The target was a bacterial DUF4160 domain-containing protein.

Target sequence: MPEIFRYHGYRFFFFSREAEEPIHVHVESAEKYAKFWLDPILLTESHGFLSKQLKEIRELIEKHEQEIRNKWNEHVTTHRQSQN

Starting nanobody, numbered sequentially along the chain: QWQLVESGGGLVQAGGSLRLSCTASGFPVSDYPSGWYRQTAGNEREWVAFIDLNDELAYADSVKGRFTISRDNAKNTVYLQMNSLKPEDTAVYYCATIESVRGRPYYYWGQGTPVTVSS

Predicted structure:
């Protein structure tokens, strides 16, 4: 799955099957997992992270918002082209 | 069976306040993101406010500083406190809860509660 960036053990990435969902990002660290939409930035799924960690992850998403959007657009364009 | 029931709408003068309530049944409201949308005749529903799974709040720019969303898990209820109301806030207000199923969002809506703000 395409990795967007890493920060202190957090891994931010997309799954390949995002064509019908609003822009979002998946975050994992060991067995912990979260999912955030971007418009607006909202936590929609979470497993294993503490509330303080989820706030830190949200701030990282805000800080890297443009990078995430750019890579999402590349991902969606590449996926659409290979399906066509 | 999941239900959302809005209440608290009505007629209010500009500058006034209203508190909307959205009571959920069939599921714990704390397990899902919830929020408020509003709609005027002939237009699409407009997002107003949201509370996510980690209690982070988000507001549309048009309501920031005037509206406050909150959740009371014991009452299984989401609130929208609307202060400094303007005629532009006139709309039918809808409560929404989002269930993410295999990454796909499914929206559950209430019936709506009308709000009229007179000048």
């Amino acid at each position: 799955m395409p990795e967007i960036f890493r920060y202190h053990g957090y891994r931010f990435f997309f799954f390949s099957r995002e064509a019908e969902e609003p822009i979002h990002v998946h975050v994992e660290s060991a067995e912990k997992y979260a999912k955030f939409w971007l418009d607006p930035i909202l936590l929609t799924e979470s497993h294993g992270f503490l509330s303080k960690q989820l706030k830190e992850i949200r701030e990282l998403i805000e800080k890297h918002e443009q990078e995430i959007r750019n890579k999402w657009n590349e991902h969606v364009t590449t996926h659409r082209q290979s399906q066509n | 069976q999941w239900q959302l029931v809005e209440s608290g709408g009505g007629l209010v003068q500009a500058g006034g306040s209203l508190r909307l309530s959205c009571t959920a049944s069939g599921f714990p409201v704390s397990d899902y993101p919830s929020g408020w949308y509003r709609q005027t005749a002939g237009n699409e529903r407009e997002w107003v406010a949201f509370i996510d799974l980690n209690d982070e709040l988000a507001y549309a720019d048009s309501v920031k500083g005037r509206f406050t969303i909150s959740r009371d898990n014991a009452k299984n209820t989401v609130y929208l406190q609307m202060n400094s109301l303007k005629p532009e806030d006139t709309a039918v207000y809808y409560c929404a809860t989002i269930e993410s199923v295999r990454g796909r969002p499914y929206y559950y809506w209430g019936q709506g509660t009308p709000v009229t703000v007179s000048s």

All structures and effects described here were computed predictions, not experimental measurements.

The first design carried glutamine in place of Asn54, a CDR2 residue of the binder that lay against target Ser51 and Leu54 and hydrogen-bonded to the serine's side chain and backbone. It ranked about level with the starting nanobody, which remained the template, the best design so far. Glutamine kept the backbone bond and touched target Leu43 and Leu54, perhaps offsetting the lost side-chain bond.

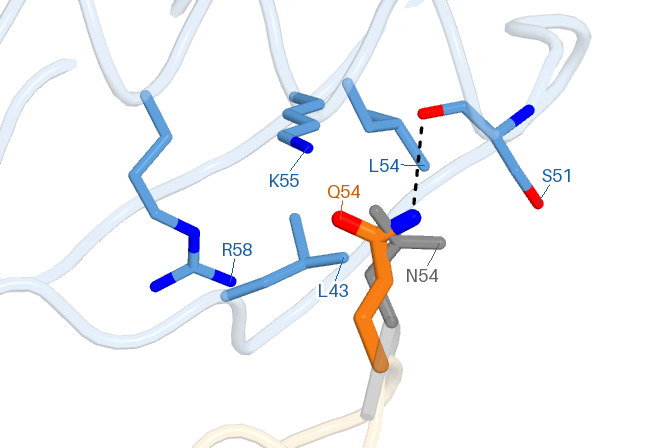
Glutamine (orange) in place of binder Asn54 (gray), with target Leu43, Ser51 and Leu54 (blue). Dashes in these pictures mark polar contacts in a single prediction; a bond that most other predictions lack is treated as absent in the text.

The second design put arginine in place of binder Glu56, which rested against target Lys55 and Arg58. Predicted affinity fell sharply, and no reliable binding pose emerged. The charge reversal probably set up repulsion with these basic helix residues.

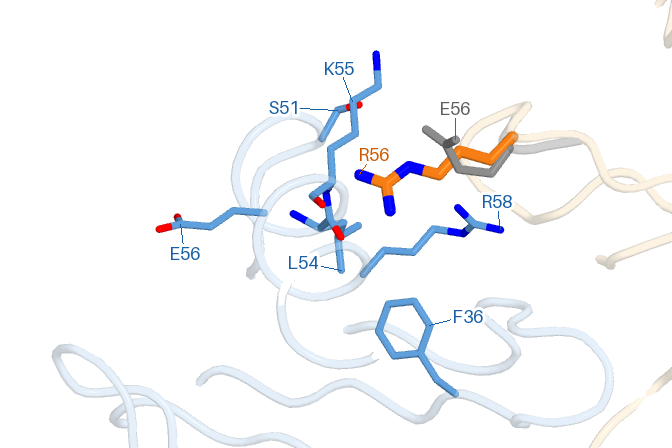
Arginine in place of binder Glu56, overlaid on the template's pose, with target Lys55 and Arg58.

In CDR3, lysine was tried in place of Arg104, which only grazed target Glu21. The ranking hardly moved. Lysine made similarly faint contact with target Lys35, as might be expected of a peripheral position.

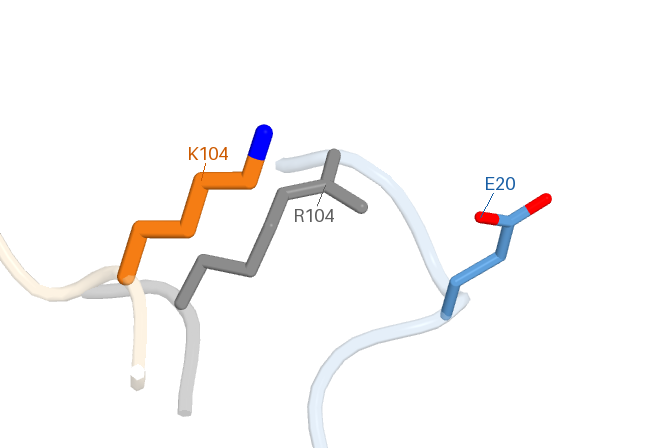
Lysine in place of binder Arg104, with target Glu20.

Lysine was also placed at the neighbouring position, in place of binder Gly103, whose backbone hydrogen-bonded to target Lys35. This design was predicted to bind about as well as the template. The new residue lost that bond and merely brushed target Arg17 and Glu21, but the backbone of binder Val101 bonded to Lys35 instead, possibly compensating.

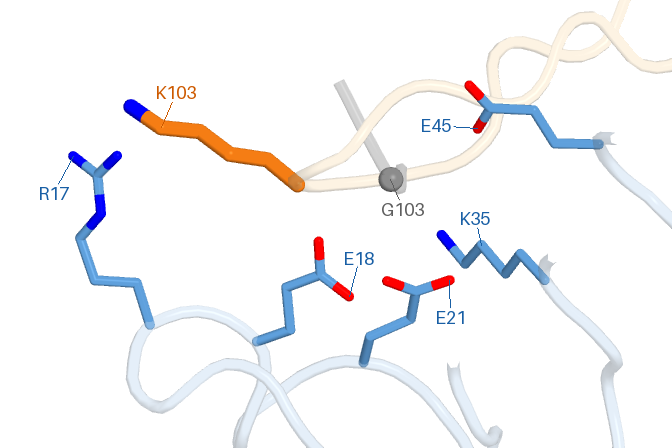
Lysine in place of binder Gly103, with target Arg17, Glu21 and Lys35.

Arginine in place of Gly103 altered the same backbone partner of target Lys35. It was neither superior nor inferior by the score. Arginine only skimmed target Glu21, and both the backbone bond and a hydrogen bond from binder Ser100 to target Glu45 disappeared, suggesting that neither was essential.

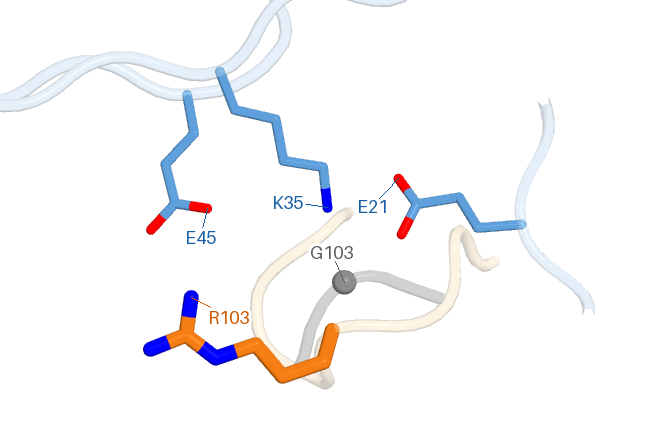
Arginine in place of binder Gly103, with target Glu21, Lys35 and Glu45.

In CDR1, valine was introduced in place of Pro33, which sat against Thr44 on a target strand. The mutation was predicted to boost binding, and this design became the template. Valine kept the Thr44 contact, while binder Ser100 gained a hydrogen bond to target Lys35. A small branched side chain may have preserved the packing while freeing the backbone from proline's ring.

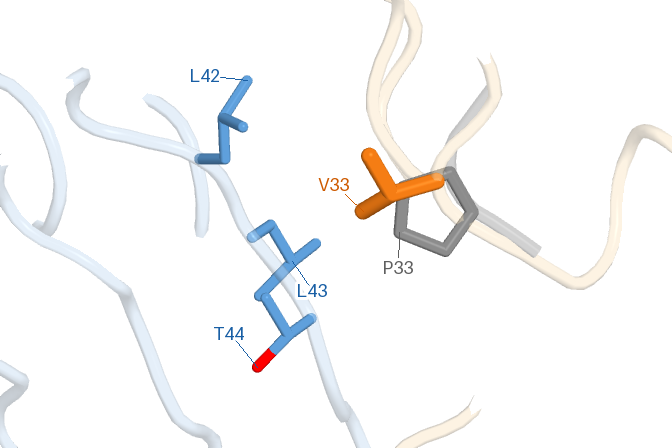
Valine in place of binder Pro33, with target Leu42, Leu43 and Thr44.

The next design had tyrosine in place of Asp52 in CDR2. In the template, this aspartate touched target Leu42 and Leu43, hydrogen-bonded to the Leu43 backbone and formed a salt bridge with target Arg58. The design ranked far lower and could not be positioned on the target with confidence. Tyrosine removed the charge and was probably too bulky for a site so close to the target backbone.

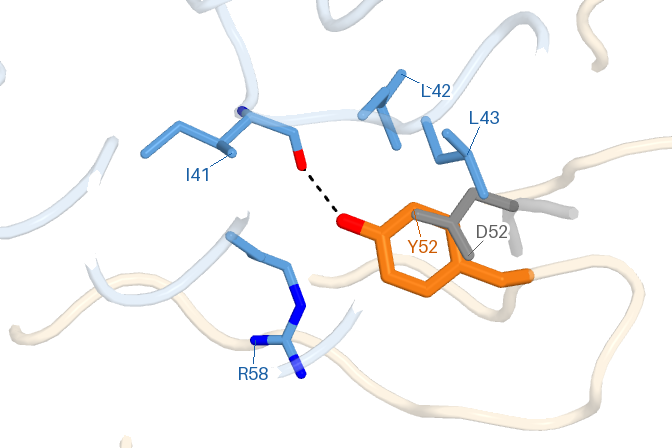
Tyrosine in place of binder Asp52, with target Leu42, Leu43 and Arg58.

Phenylalanine in place of Asp52 replaced the same partner of target Leu43 and Arg58. It was predicted to bind far worse than the template and yielded no trustworthy pose. Since the ring fared badly with or without a hydroxyl, its bulk or the missing carboxylate was the likely cause.

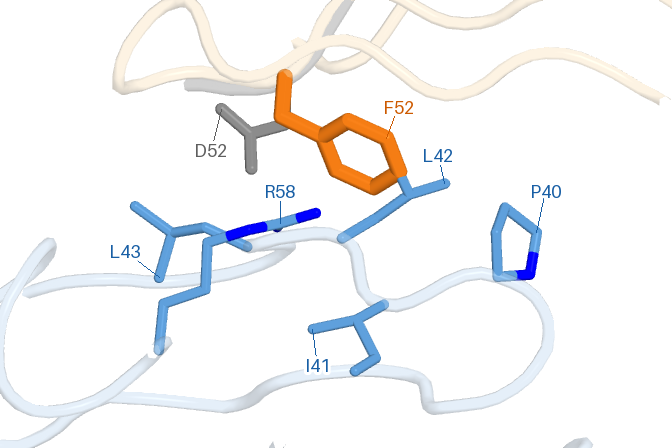
Phenylalanine in place of binder Asp52, overlaid on the template's pose, with target Leu42, Leu43 and Arg58.

Another design carried phenylalanine in place of Tyr107, a CDR3 residue lying against target Trp37. Predicted affinity was essentially unchanged. Phenylalanine retained the contact, which implied that the ring mattered more than its hydroxyl.

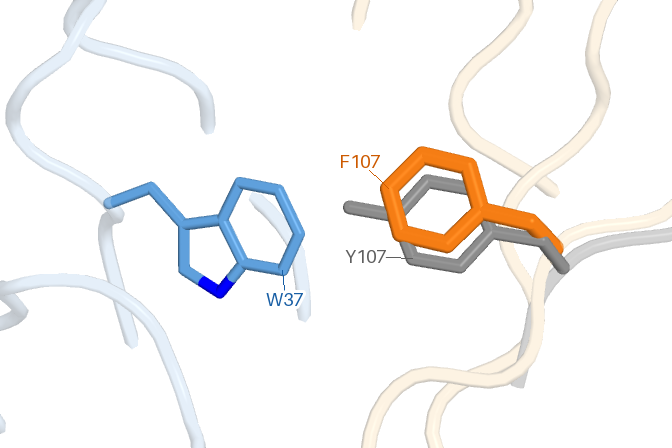
Phenylalanine in place of binder Tyr107, with target Trp37.

Lysine in place of Arg104 was then tried on the Val33 template, in which this binder arginine formed a salt bridge with target Glu20. The two designs ranked alike. Lysine made the same bridge, so either positive side chain appeared to serve.

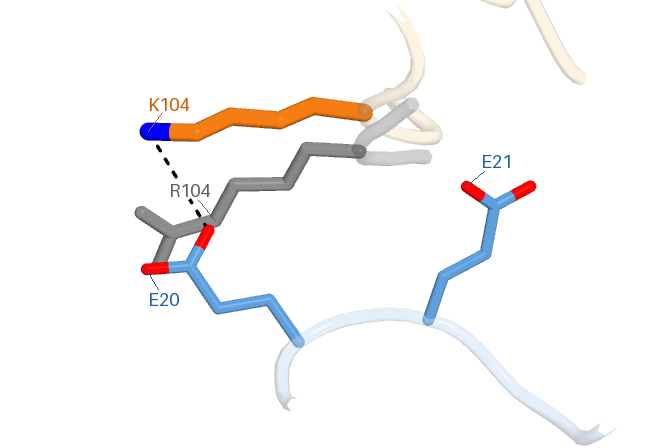
Lysine in place of binder Arg104, with target Glu20 and Glu21.

Alanine in place of binder Gly103 added a methyl group where the backbone bonded to target Lys35. Predicted binding held steady. Alanine scarcely reached target Glu21, and the bond to Lys35 again passed to binder Val101, while binder Ser100 shifted from target Glu45 to Thr44. The loop seemed able to accommodate both small and long side chains here.

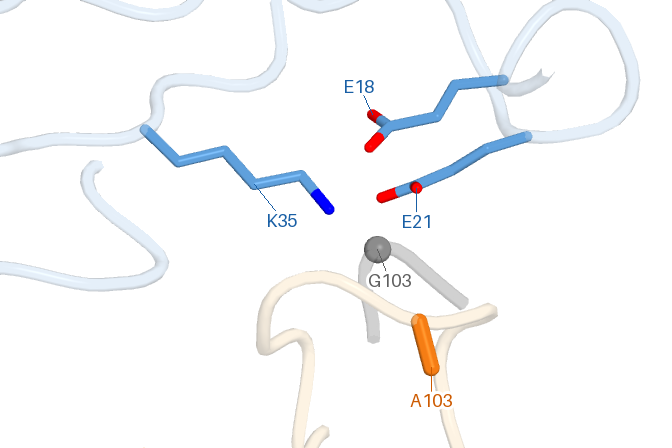
Alanine in place of binder Gly103, with target Glu18, Glu21 and Lys35.

Isoleucine was next put in place of Ala58, a CDR2 residue touching Pro40 in a target loop. This design was superior by the score and became the template. Isoleucine still contacted Pro40, and binder Glu56 gained a salt bridge with target Lys55. The larger nonpolar side chain probably covered the proline ring more fully, although the new bridge may also have contributed.

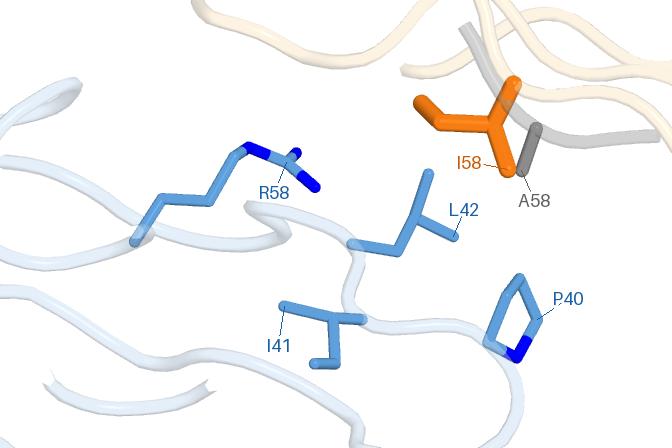
Isoleucine in place of binder Ala58, with target Pro40, Ile41 and Leu42.

Leucine in place of binder Asn54 exchanged the amide that hydrogen-bonded to target Ser51 for a hydrocarbon of similar size. The mutation was predicted to diminish binding. Leucine nestled among target Leu43, Ser51, Leu54 and Lys55 but made no hydrogen bonds, and the bridge from binder Glu56 to Lys55 was lost. Because glutamine had kept the bond to the Ser51 backbone and been tolerated, polar bonding seemed worth more here than wider packing.

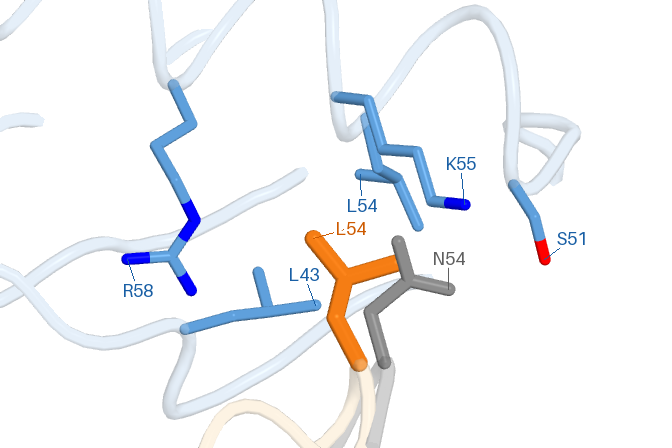
Leucine in place of binder Asn54, with target Leu43, Ser51, Leu54 and Lys55.

Valine was then tried in place of binder Asp52, which still engaged the target's Leu43 backbone and Arg58. Predicted affinity dropped steeply, with no dependable pose. Valine is close to aspartate in size, so bulk alone was unlikely to explain the losses at this position.

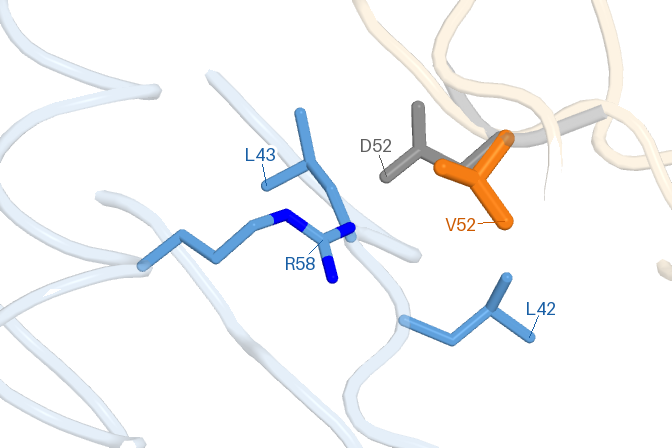
Valine in place of binder Asp52, overlaid on the template's pose, with target Leu42, Leu43 and Arg58.

Isoleucine in place of Asp52 set a somewhat larger aliphatic group where the binder met target Leu42, Leu43 and Arg58. The design was far inferior by the score, and its placement was uncertain. Every replacement tried here had removed the carboxylate, pointing to its hydrogen bond and salt bridge as the likely requirement despite the neighbouring leucines.

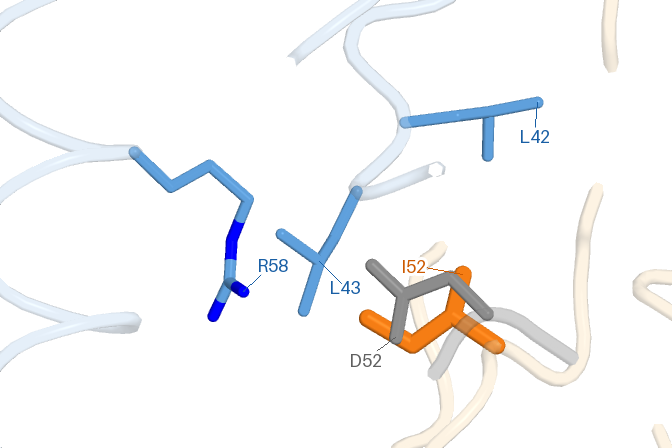
Isoleucine in place of binder Asp52, with target Leu42, Leu43 and Arg58.

In CDR3, alanine was introduced in place of Pro105, which leaned on target Glu21 and Trp37. The design ranked on a par with the template. Alanine kept both contacts, although binder Gly103 lost its bond to target Lys35 and binder Glu56 its bridge to target Lys55. The proline ring thus appeared dispensable.

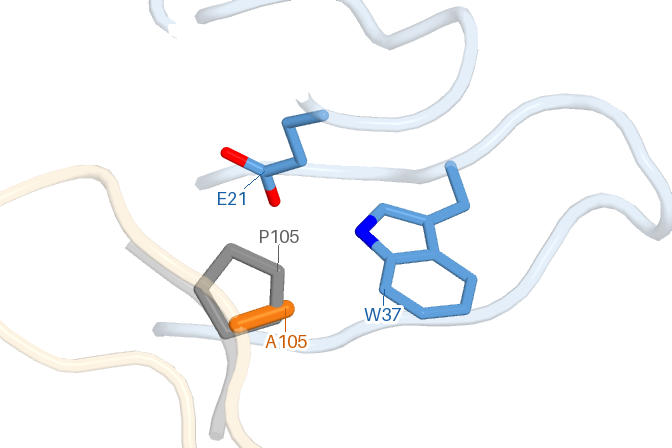
Alanine in place of binder Pro105, with target Glu21 and Trp37.

Aspartate in place of Pro105 brought a negative charge to the same binder position beside target Glu21 and Trp37. Predicted affinity rose, and the mutation was kept. Aspartate no longer touched Glu21, but it formed a salt bridge with target Lys35 and hydrogen-bonded to Trp37 while still lying against it. Elsewhere, binder Phe50 reached Trp37, binder Ile58 reached target Leu42, and binder Ser100 traded its bond to target Glu45 for one to the Thr44 backbone. As alanine had been neutral, the gain probably came from the carboxylate rather than from removing proline.

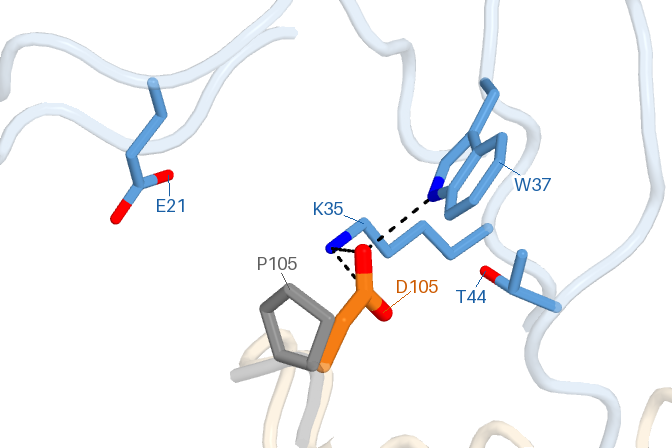
Aspartate in place of binder Pro105, with target Glu21, Lys35, Trp37 and Thr44.

The best design overall combined valine in place of Pro33, isoleucine in place of Ala58 and aspartate in place of Pro105. It ranked far higher than the starting nanobody, and its interface was predicted with moderate confidence.

Final sequence: QWQLVESGGGLVQAGGSLRLSCTASGFPVSDYVSGWYRQTAGNEREWVAFIDLNDELIYADSVKGRFTISRDNAKNTVYLQMNSLKPEDTAVYYCATIESVRGRDYYYWGQGTPVTVSS

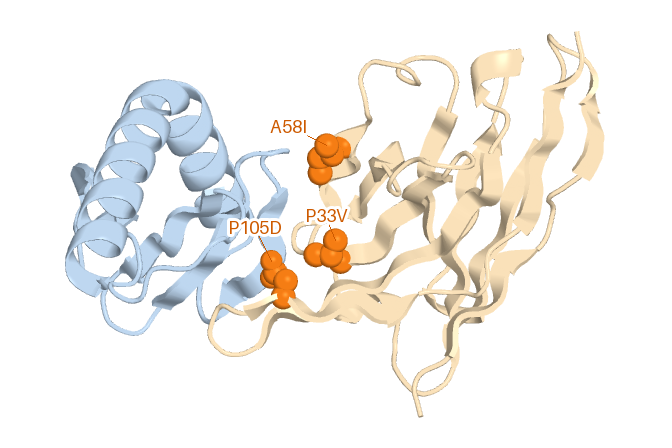
The final complex, with the target pale blue, the binder pale orange and the side chains that differ from the start as orange spheres.

Taken together, the predictions favoured a binder that covered the target's strands with nonpolar side chains and met its basic residues with acidic ones. In CDR2, they called for Asp52 to engage the target's Leu43 backbone and Arg58, Glu56 beside the basic helix, and an amide at position 54 to bond with target Ser51. In CDR3, they preferred aspartate at position 105, facing target Lys35 and Trp37. Branched nonpolar residues suited binder position 33, against target Thr44, and position 58, against target Pro40 and Leu42. Binder Trp47, Phe50, Leu53 and Ile98 supplied further packing but were never varied. Either aromatic residue tried served at binder position 107, and the mutations at 103 and 104 made little difference. The predictions argued against aromatic or aliphatic replacements for Asp52, a positive charge at position 56, and a side chain unable to hydrogen-bond at position 54.